Student: The target is the Lon proteolytic domain of Lon protease 2 from Borreliella burgdorferi.

Target sequence: IDSSGFVYGLAWTNYGGTVLPVEATKFEKKGDIILTGSLGAIMKESAQLAYSIVKTYSSKLNFDVKESPEIHLHFPEGATPKDGPSAGITIATAIASILSDKKVPLDLAMTGEVTLKGFVLPVGGIKEKVLAAYRNGISKVILPKDNKKDYSKLPEEVKDNIDVKFVSSLEEVFDYLNII

Starting minibinder: DLEREISLRRLARVVGIAGDDEEKWQEAMASLRINEPPEYVEPYKGMTLAEMRALLKERGFPPP

Co-folded model of the target and the binder:
């Protein structure tokens, strides 16, 4: 199975942190984004922002922005309501992955809010999110640089078993993943 | 501090999504309360859209 367009995010819930799978596929026609998976308004806005940002990388991703395809983003765990901006880099990465036909490692997860200019902003729930990654066998995480202090408060056992990459821009995410 | 900055940035986005619609504002706040740690939302629960706009303006967040 082709894992292009598949990315793990990290989410906070009332029951603790969870790994948030995101799937993207593209159609052979121009269009915008179709979203499924019980998403709230903030998450829907984040998806629109993410595609707009990814389009600015069109030359590095080897697609023609004038021929931007319709993208379907799906959050497979549809019974759990999902909202908030913390999946911004996750969504952008899923879109970039499917557009470039490059895979994201399946032992990696990420969280972070993204601005239209591609800045990665800090998010809440870092402890619960990283613990969820650890418990689910994730060995690599990408976190906002401005959450470094929150990460440092985690137990040493977790920090010793997770490779962390701190980022302040979406370009750093794509470069680290060899998508650009 | 960082928690307050994160909270206000999220709330500013929600204000933008809601526009002038108080019902949309309250629905989005309810969604944040179950999707964000309580420390980021609880200080602002019960605020109306108008109250939140005033707070954001006071803190230097421009209207959406």
């Amino acid at each position: 199975i082709d894992s292009s367009g598949f990315v793990y995010g990290l989410a906070w819930t009332n029951y603790g942190g969870t790994v948030l799978p995101v799937e993207a596929t593209k159609f052979e026609k121009k269009g915008d984004i179709i979203l499924t998976g019980s998403l709230g308004a903030i998450m829907k806005e984040s998806a629109q922002l993410a595609y707009s940002i990814v389009k600015t990388y069109s030359s590095k991703l080897n697609f023609d922005v004038k021929e931007s395809p319709e993208i379907h983003l799906h959050f497979p765990e549809g019974a759990t309501p999902k909202d908030g901006p913390s999946a911004g880099i996750t969504i952008a990465t899923a879109i970039a992955s499917i557009l470039s036909d490059k895979k994201v490692p399946l032992d990696l997860a990420m969280t972070g809010e993204v601005t239209l200019k591609g800045f990665v902003l800090p998010v809440g729930g870092i402890k619960e999110k990283v613990l969820a990654a650890y418990r689910n066998g994730i060995s690599k995480v990408i976190l906002p640089k401005d959450n470094k202090k929150d990460y440092s408060k985690l137990p040493e056992e977790v920090k010793d078993n997770i490779d962390v990459k701190f980022v302040s821009s979406l370009e750093e995410v794509f470069d680290y993943l060899n998508i650009i | 501090d960082l928690e307050r900055e994160i909270s206000l940035r999220r709330l500013a986005r929600v204000v933008g999504i809601a526009g002038d619609d108080e019902e949309k504002w309250q629905e989005a706040m309810a969604s944040l309360r179950i999707n964000e740690p309580p420390e980021y939302v609880e200080p602002y629960k019960g605020m109306t859209l108008a109250e939140m706009r005033a707070l954001l303006k006071e803190r230097g967040f421009p209207p959406p």

All structures and binding outcomes here are computed, and none comes from an experiment.

What does Leu32Phe/Arg33Gln/Tyr40Leu do to the binder in the first round?

Tutor: It comes out behind in the prediction, so the starting design remains our reference. Helix 2 gains an aromatic ring and loses a positive charge, while a loop loses a ring. Neither design is placed reliably on the target, so contacts cannot explain the result.

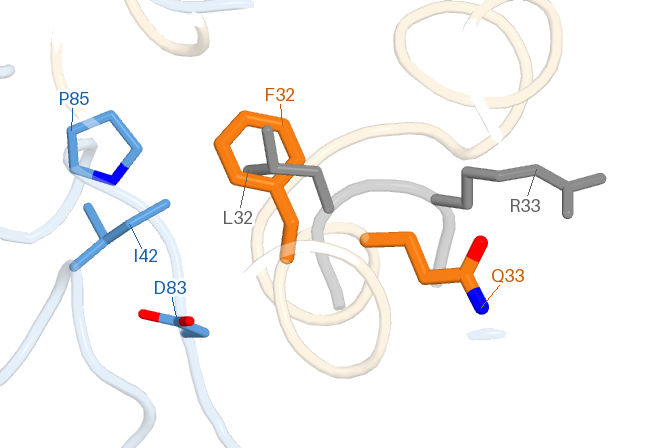
Leu32Phe and Arg33Gln, with old side chains in gray, new ones in orange, and target Ile42, Asp83 and Pro85 in blue. In every panel, a dashed line is a polar contact in that particular model; only those that persist from model to model count as bonds in the text.

Student: What about Ile17Glu/Ile34Asp?

Tutor: Predicted binding is weaker. Helices 1 and 2 each trade a hydrophobic side chain for an acid. Charges are costly to bury, but with the binding mode still uncertain, that explanation is only a guess.

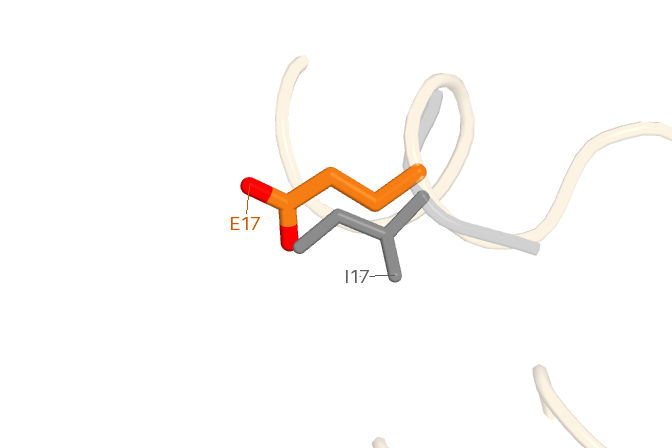
Ile17Glu, with the old binder laid onto the new pose and no target residue near enough to draw.

Student: And Ile6Ser/Ile34Tyr?

Tutor: The calculation disfavors it. Helix 1 receives a small polar residue and helix 2 a bulky aromatic one, again with no dependable interface to interpret.

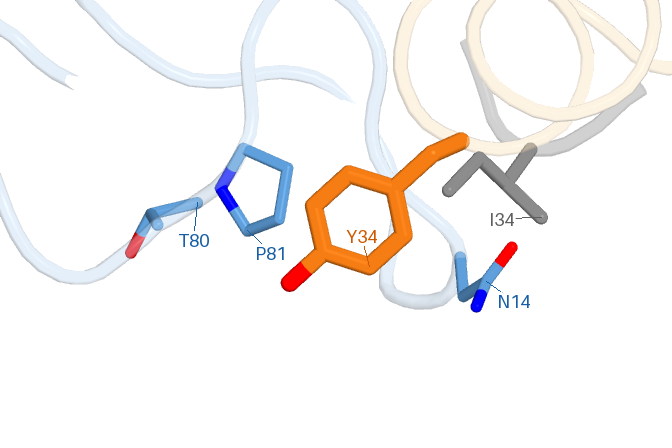
Ile34Tyr with target Asn14, Thr80 and Pro81.

Student: How does Arg33Leu fare alone?

Tutor: It comes out ahead in the prediction and becomes the reference. The binder now has a defined placement, although its Leu33, on helix 2, makes no lasting target contact. The benefit may be indirect, perhaps from removing the long charged side chain.

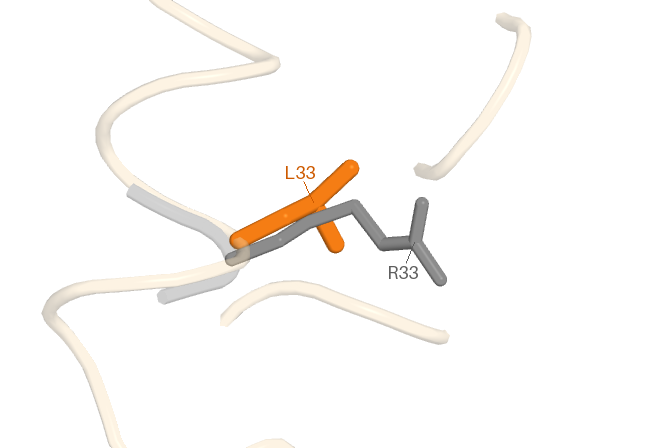
Arg33Leu, with no target residue close enough to show.

Student: What happens with Lys45Ala?

Tutor: Predicted binding is about the same, and the edit is not kept. Neither side chain at this binder loop position consistently reaches the target.

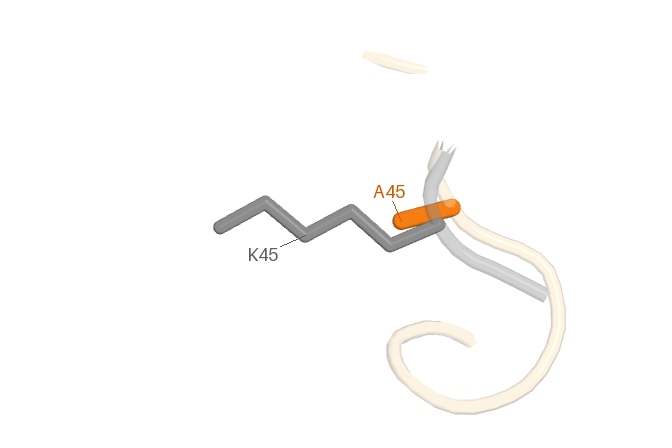
Lys45Ala, with no target residue within drawing range.

Student: And Ile17Leu?

Tutor: The two come out about level in the prediction, so the reference keeps Ile17. Either isomer rests against target Ile42 and Glu45, suggesting that this helix 1 site tolerates a change in hydrophobic branching.

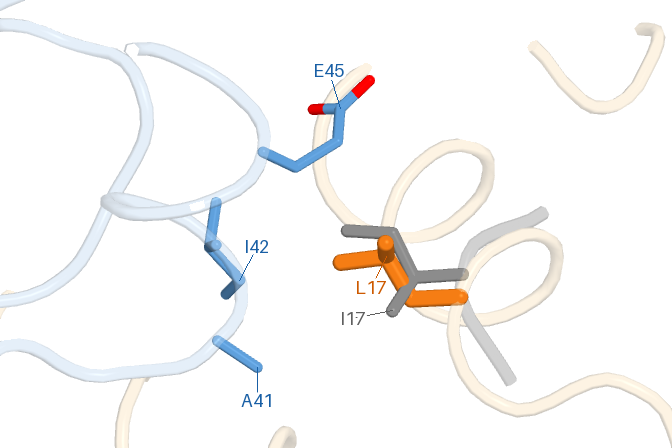
Ile17Leu with target Ala41, Ile42 and Glu45.

Student: What does Arg10Ser/Lys45Ala give?

Tutor: The pair is favored by the calculation, and both edits carry forward. On helix 1, binder Arg10 lies against target Pro85, which serine only grazes; binder position 45 still has no regular contact. Since Lys45Ala alone changes little, Arg10Ser is the likelier cause. A small side chain may fit more easily beside the target's loop.

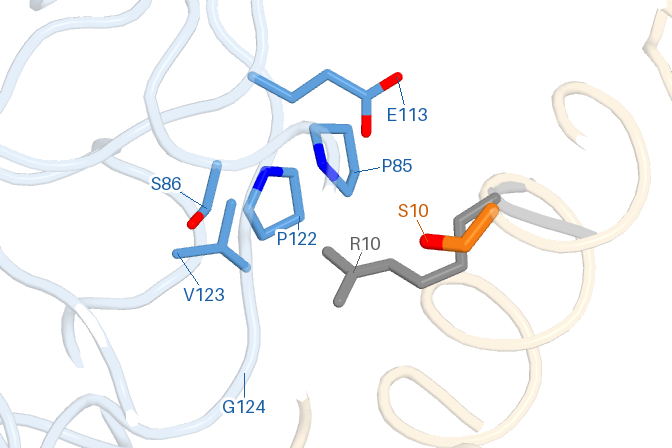
Arg10Ser with target residues including Pro85, Glu113 and Pro122.

Student: How about Leu33Ala/Ile34Ala?

Tutor: This is expected to be a stronger binder, and it becomes the reference. Binder position 33 still has no lasting contact, while position 34 goes from brushing target Trp12 and Asn14 to brushing only Trp12. Nearby, binder Asn35 gains a hydrogen bond to the backbone of target Asp83. Small, helix-friendly alanines may let helix 2 settle differently, though their separate effects are unknown.

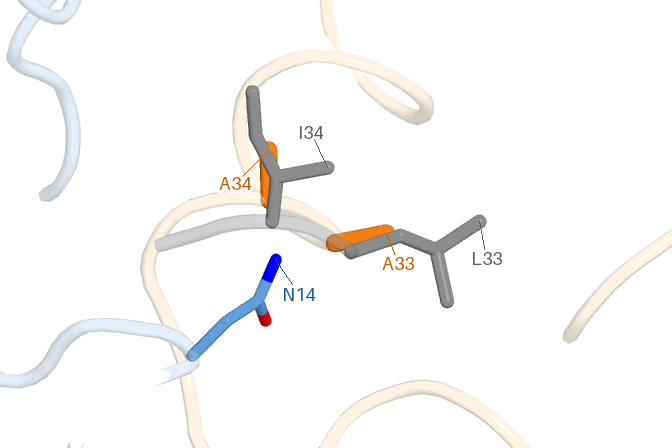
Leu33Ala/Ile34Ala with target Asn14.

Student: What comes of Trp25Tyr/Glu36Tyr/Met47Lys?

Tutor: Predicted binding is stronger, and all three enter the reference. In the binder's loop, Glu36 only skims target Trp12, Gly84 and Pro85, whereas Tyr36 sits against target Pro85 and Gly124 and hydrogen-bonds to the latter's backbone. Binder Pro37 also meets that glycine. Binder Arg13 exchanges contact with target Pro85 for a hydrogen bond to target Ile42's backbone, while binder Asn35 loses its backbone bond to target Asp83.

Binder positions 25 and 47 make no consistent target contact before or after, so Tyr36 is a plausible contributor, but this round does not isolate it.

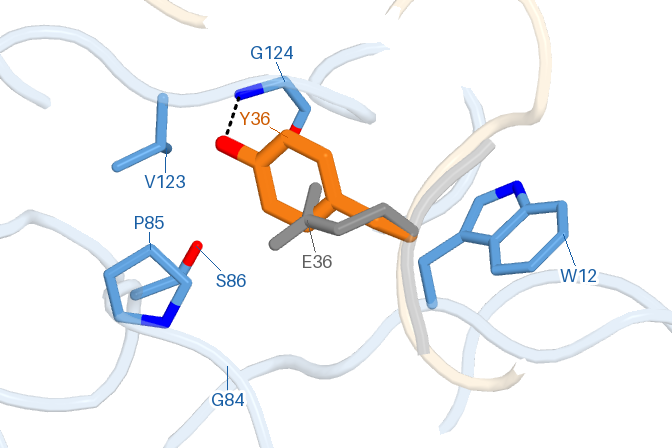
Glu36Tyr with target residues including Trp12, Pro85 and Gly124.

Student: What about Asn35Leu?

Tutor: It is computed to be strongly unfavorable. Binder Asn35, on helix 2, lies against target Asp83; with leucine, the binder has no reliable placement. A polar amide probably suits that acidic neighbor better than a hydrocarbon of similar size.

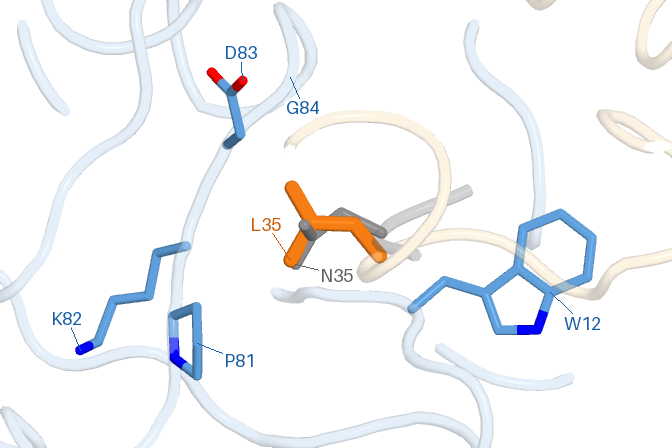
Asn35Leu with target Trp12 and Pro81 through Gly84.

Student: And Leu2Met/Ile6His?

Tutor: That falls far behind in the prediction. In the reference, both helix 1 residues cover target Pro122, and Ile6 also reaches target Val123. The variant's position is uncertain. Flexible methionine or polar histidine may fit this nonpolar patch poorly, but their effects cannot be separated.

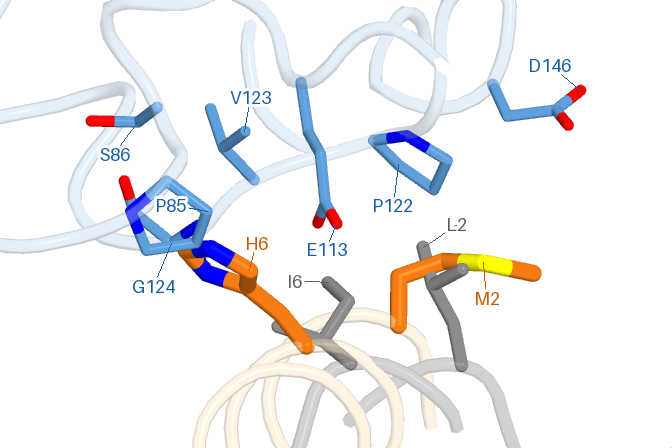
Leu2Met/Ile6His with target residues including Pro122, Val123 and Asp146.

Student: How does Arg13Leu/Ser31Asn do?

Tutor: Predicted binding is weaker. From helix 1, binder Arg13 forms salt bridges with target Glu45 and Glu113, and hydrogen bonds with target Ser46 and the Ile42 backbone. Leucine merely leans on target Pro85. On helix 2, Asn31 still touches target Asp83 but lacks serine's hydrogen bond. Binder Tyr36 and Pro37 also lose their packing against target Pro85 and Gly124, respectively. The missing polar interactions probably matter, though either edit could be responsible.

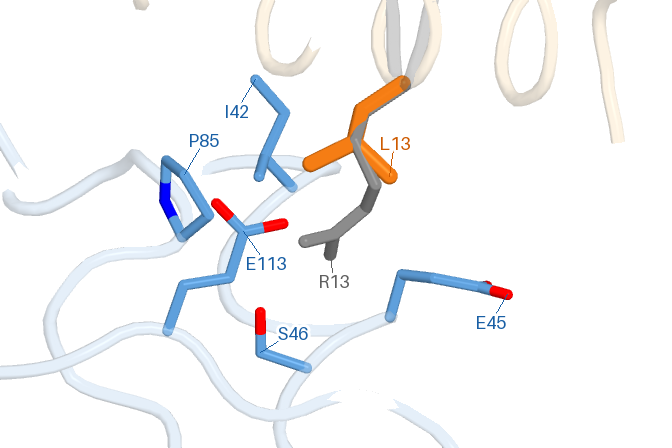
Arg13Leu with target Ile42, Glu45, Ser46, Pro85 and Glu113.

Student: What about Arg13Phe/Pro38Asn?

Tutor: The calculation disfavors it heavily, and no trustworthy binding mode emerges. Phenylalanine cannot supply arginine's salt bridges, and the binder's loop loses the rigid proline that rests on target Trp12. Both losses may contribute.

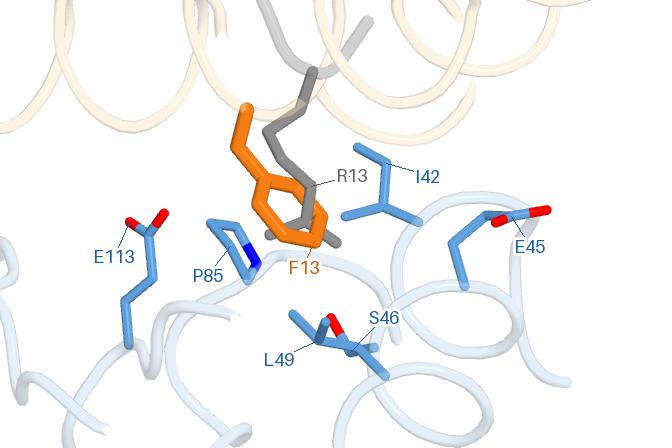
Arg13Phe with target residues including Glu45, Ser46 and Glu113.

Student: And Leu2Ala by itself?

Tutor: It is expected to be a much weaker binder. Binder Leu2 contacts target Pro122, and shortening it to alanine leaves the whole placement uncertain. This single edit suggests that leucine's nonpolar reach matters, even so near the chain's end.

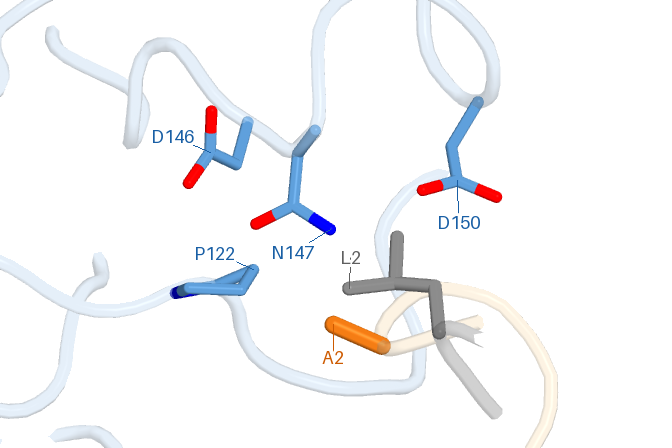
Leu2Ala laid onto the earlier design's pose, with target Pro122, Asp146, Asn147 and Asp150.

Student: What does Arg9Phe/Asn35Ile do?

Tutor: Predicted binding is far weaker, with no clear docking position. Binder Arg9, on helix 1, lies along target Leu121 and Glu113, forms a salt bridge with that glutamate, and hydrogen-bonds to target Pro122's backbone. Phenylalanine can make neither polar interaction. Isoleucine also removes the amide beside target Asp83, as Asn35Leu does, so the loss cannot be assigned to position 9 alone.

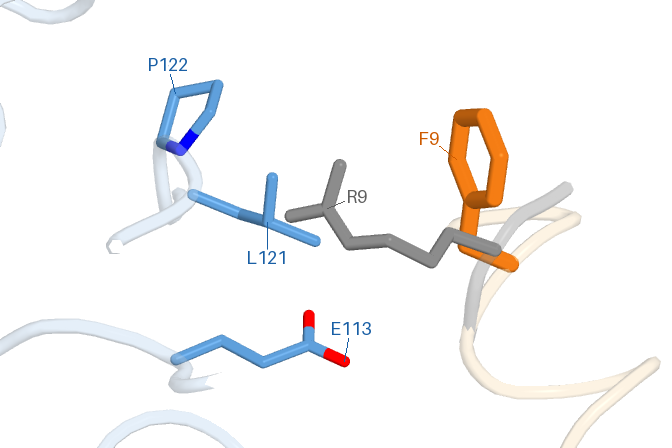
Arg9Phe with target Glu113, Leu121 and Pro122.

Student: How about Val14Ile/Tyr36Glu?

Tutor: It comes out behind in the prediction. Binder position 14, on helix 1, touches target Ile42 either way. Glu36, however, only skims target Trp12, Pro85 and Gly124, without tyrosine's packing or hydrogen bond, and binder Arg13 loses its bond to target Ile42's backbone. This supports a role for Tyr36, although Val14Ile may share the cost.

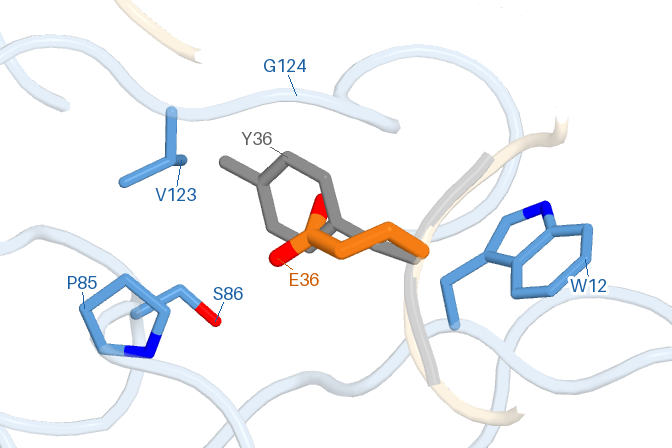
Tyr36Glu with target residues including Trp12, Pro85 and Gly124.

Student: And Leu2Asn/Ser10Val/Asn35Phe?

Tutor: The combination is computed to be highly unfavorable. Binder position 2 swaps packing against target Pro122 for a hydrogen bond to target Asp146's backbone. Binder Val10 presses on target Pro85, which serine only grazes, and binder Phe35 extends the contact with target Asp83 to Pro81 and Lys82. The added contacts evidently do not compensate, perhaps because Leu2 and Asn35, each sensitive to a single edit, are both gone.

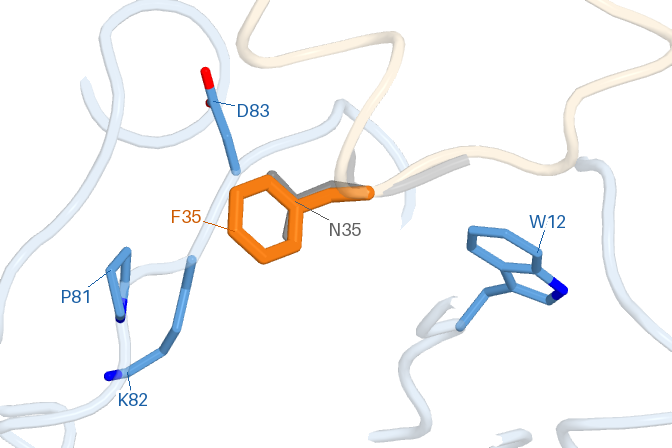
Asn35Phe with target Trp12, Pro81, Lys82 and Asp83.

Student: Which design is best overall?

Tutor: The reference established by Trp25Tyr/Glu36Tyr/Met47Lys: DLEREISLRSLARVVGIAGDDEEKYQEAMASLAANYPPEYVEPYAGKTLAEMRALLKERGFPPP

Relative to the start, it carries Arg10Ser/Trp25Tyr/Arg33Ala/Ile34Ala/Glu36Tyr/Lys45Ala/Met47Lys. Its predicted binding is far stronger, and its interface is modelled with confidence.

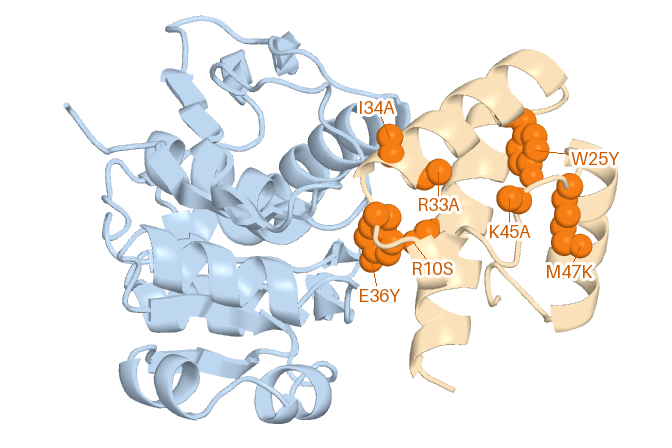
The whole final complex, with the target pale blue, the binder pale orange, and side chains that differ from the start as orange spheres.

Student: So what does this target want from a binder?

Tutor: On helix 1, the predictions favor aliphatic side chains flanking a pair of arginines. Binder Leu2 and Ile6 cover the target's Pro122 and Val123 patch, while Val14 and either isoleucine or leucine at 17 meet target Ile42. Between them, binder Arg9 pairs with target Glu113, and Arg13 with both Glu113 and Glu45.

On helix 2, the favored design sets polar Ser31 and Asn35 against target Asp83, and Leu32 against target Ile42. The following loop supplies rings: binder Tyr36, Pro37, Pro38 and Tyr40 together cover target Trp12, Pro85 and Gly124. Small residues appear to suit binder positions 10, 33 and 34.

The predictions argue against shortening binder Leu2 or making Asn35 hydrophobic. Less directly, since those edits come in combinations, they also disfavor replacing Arg9 or Arg13 with nonpolar residues, making Ile6 polar, or removing the rings at 36 and 38.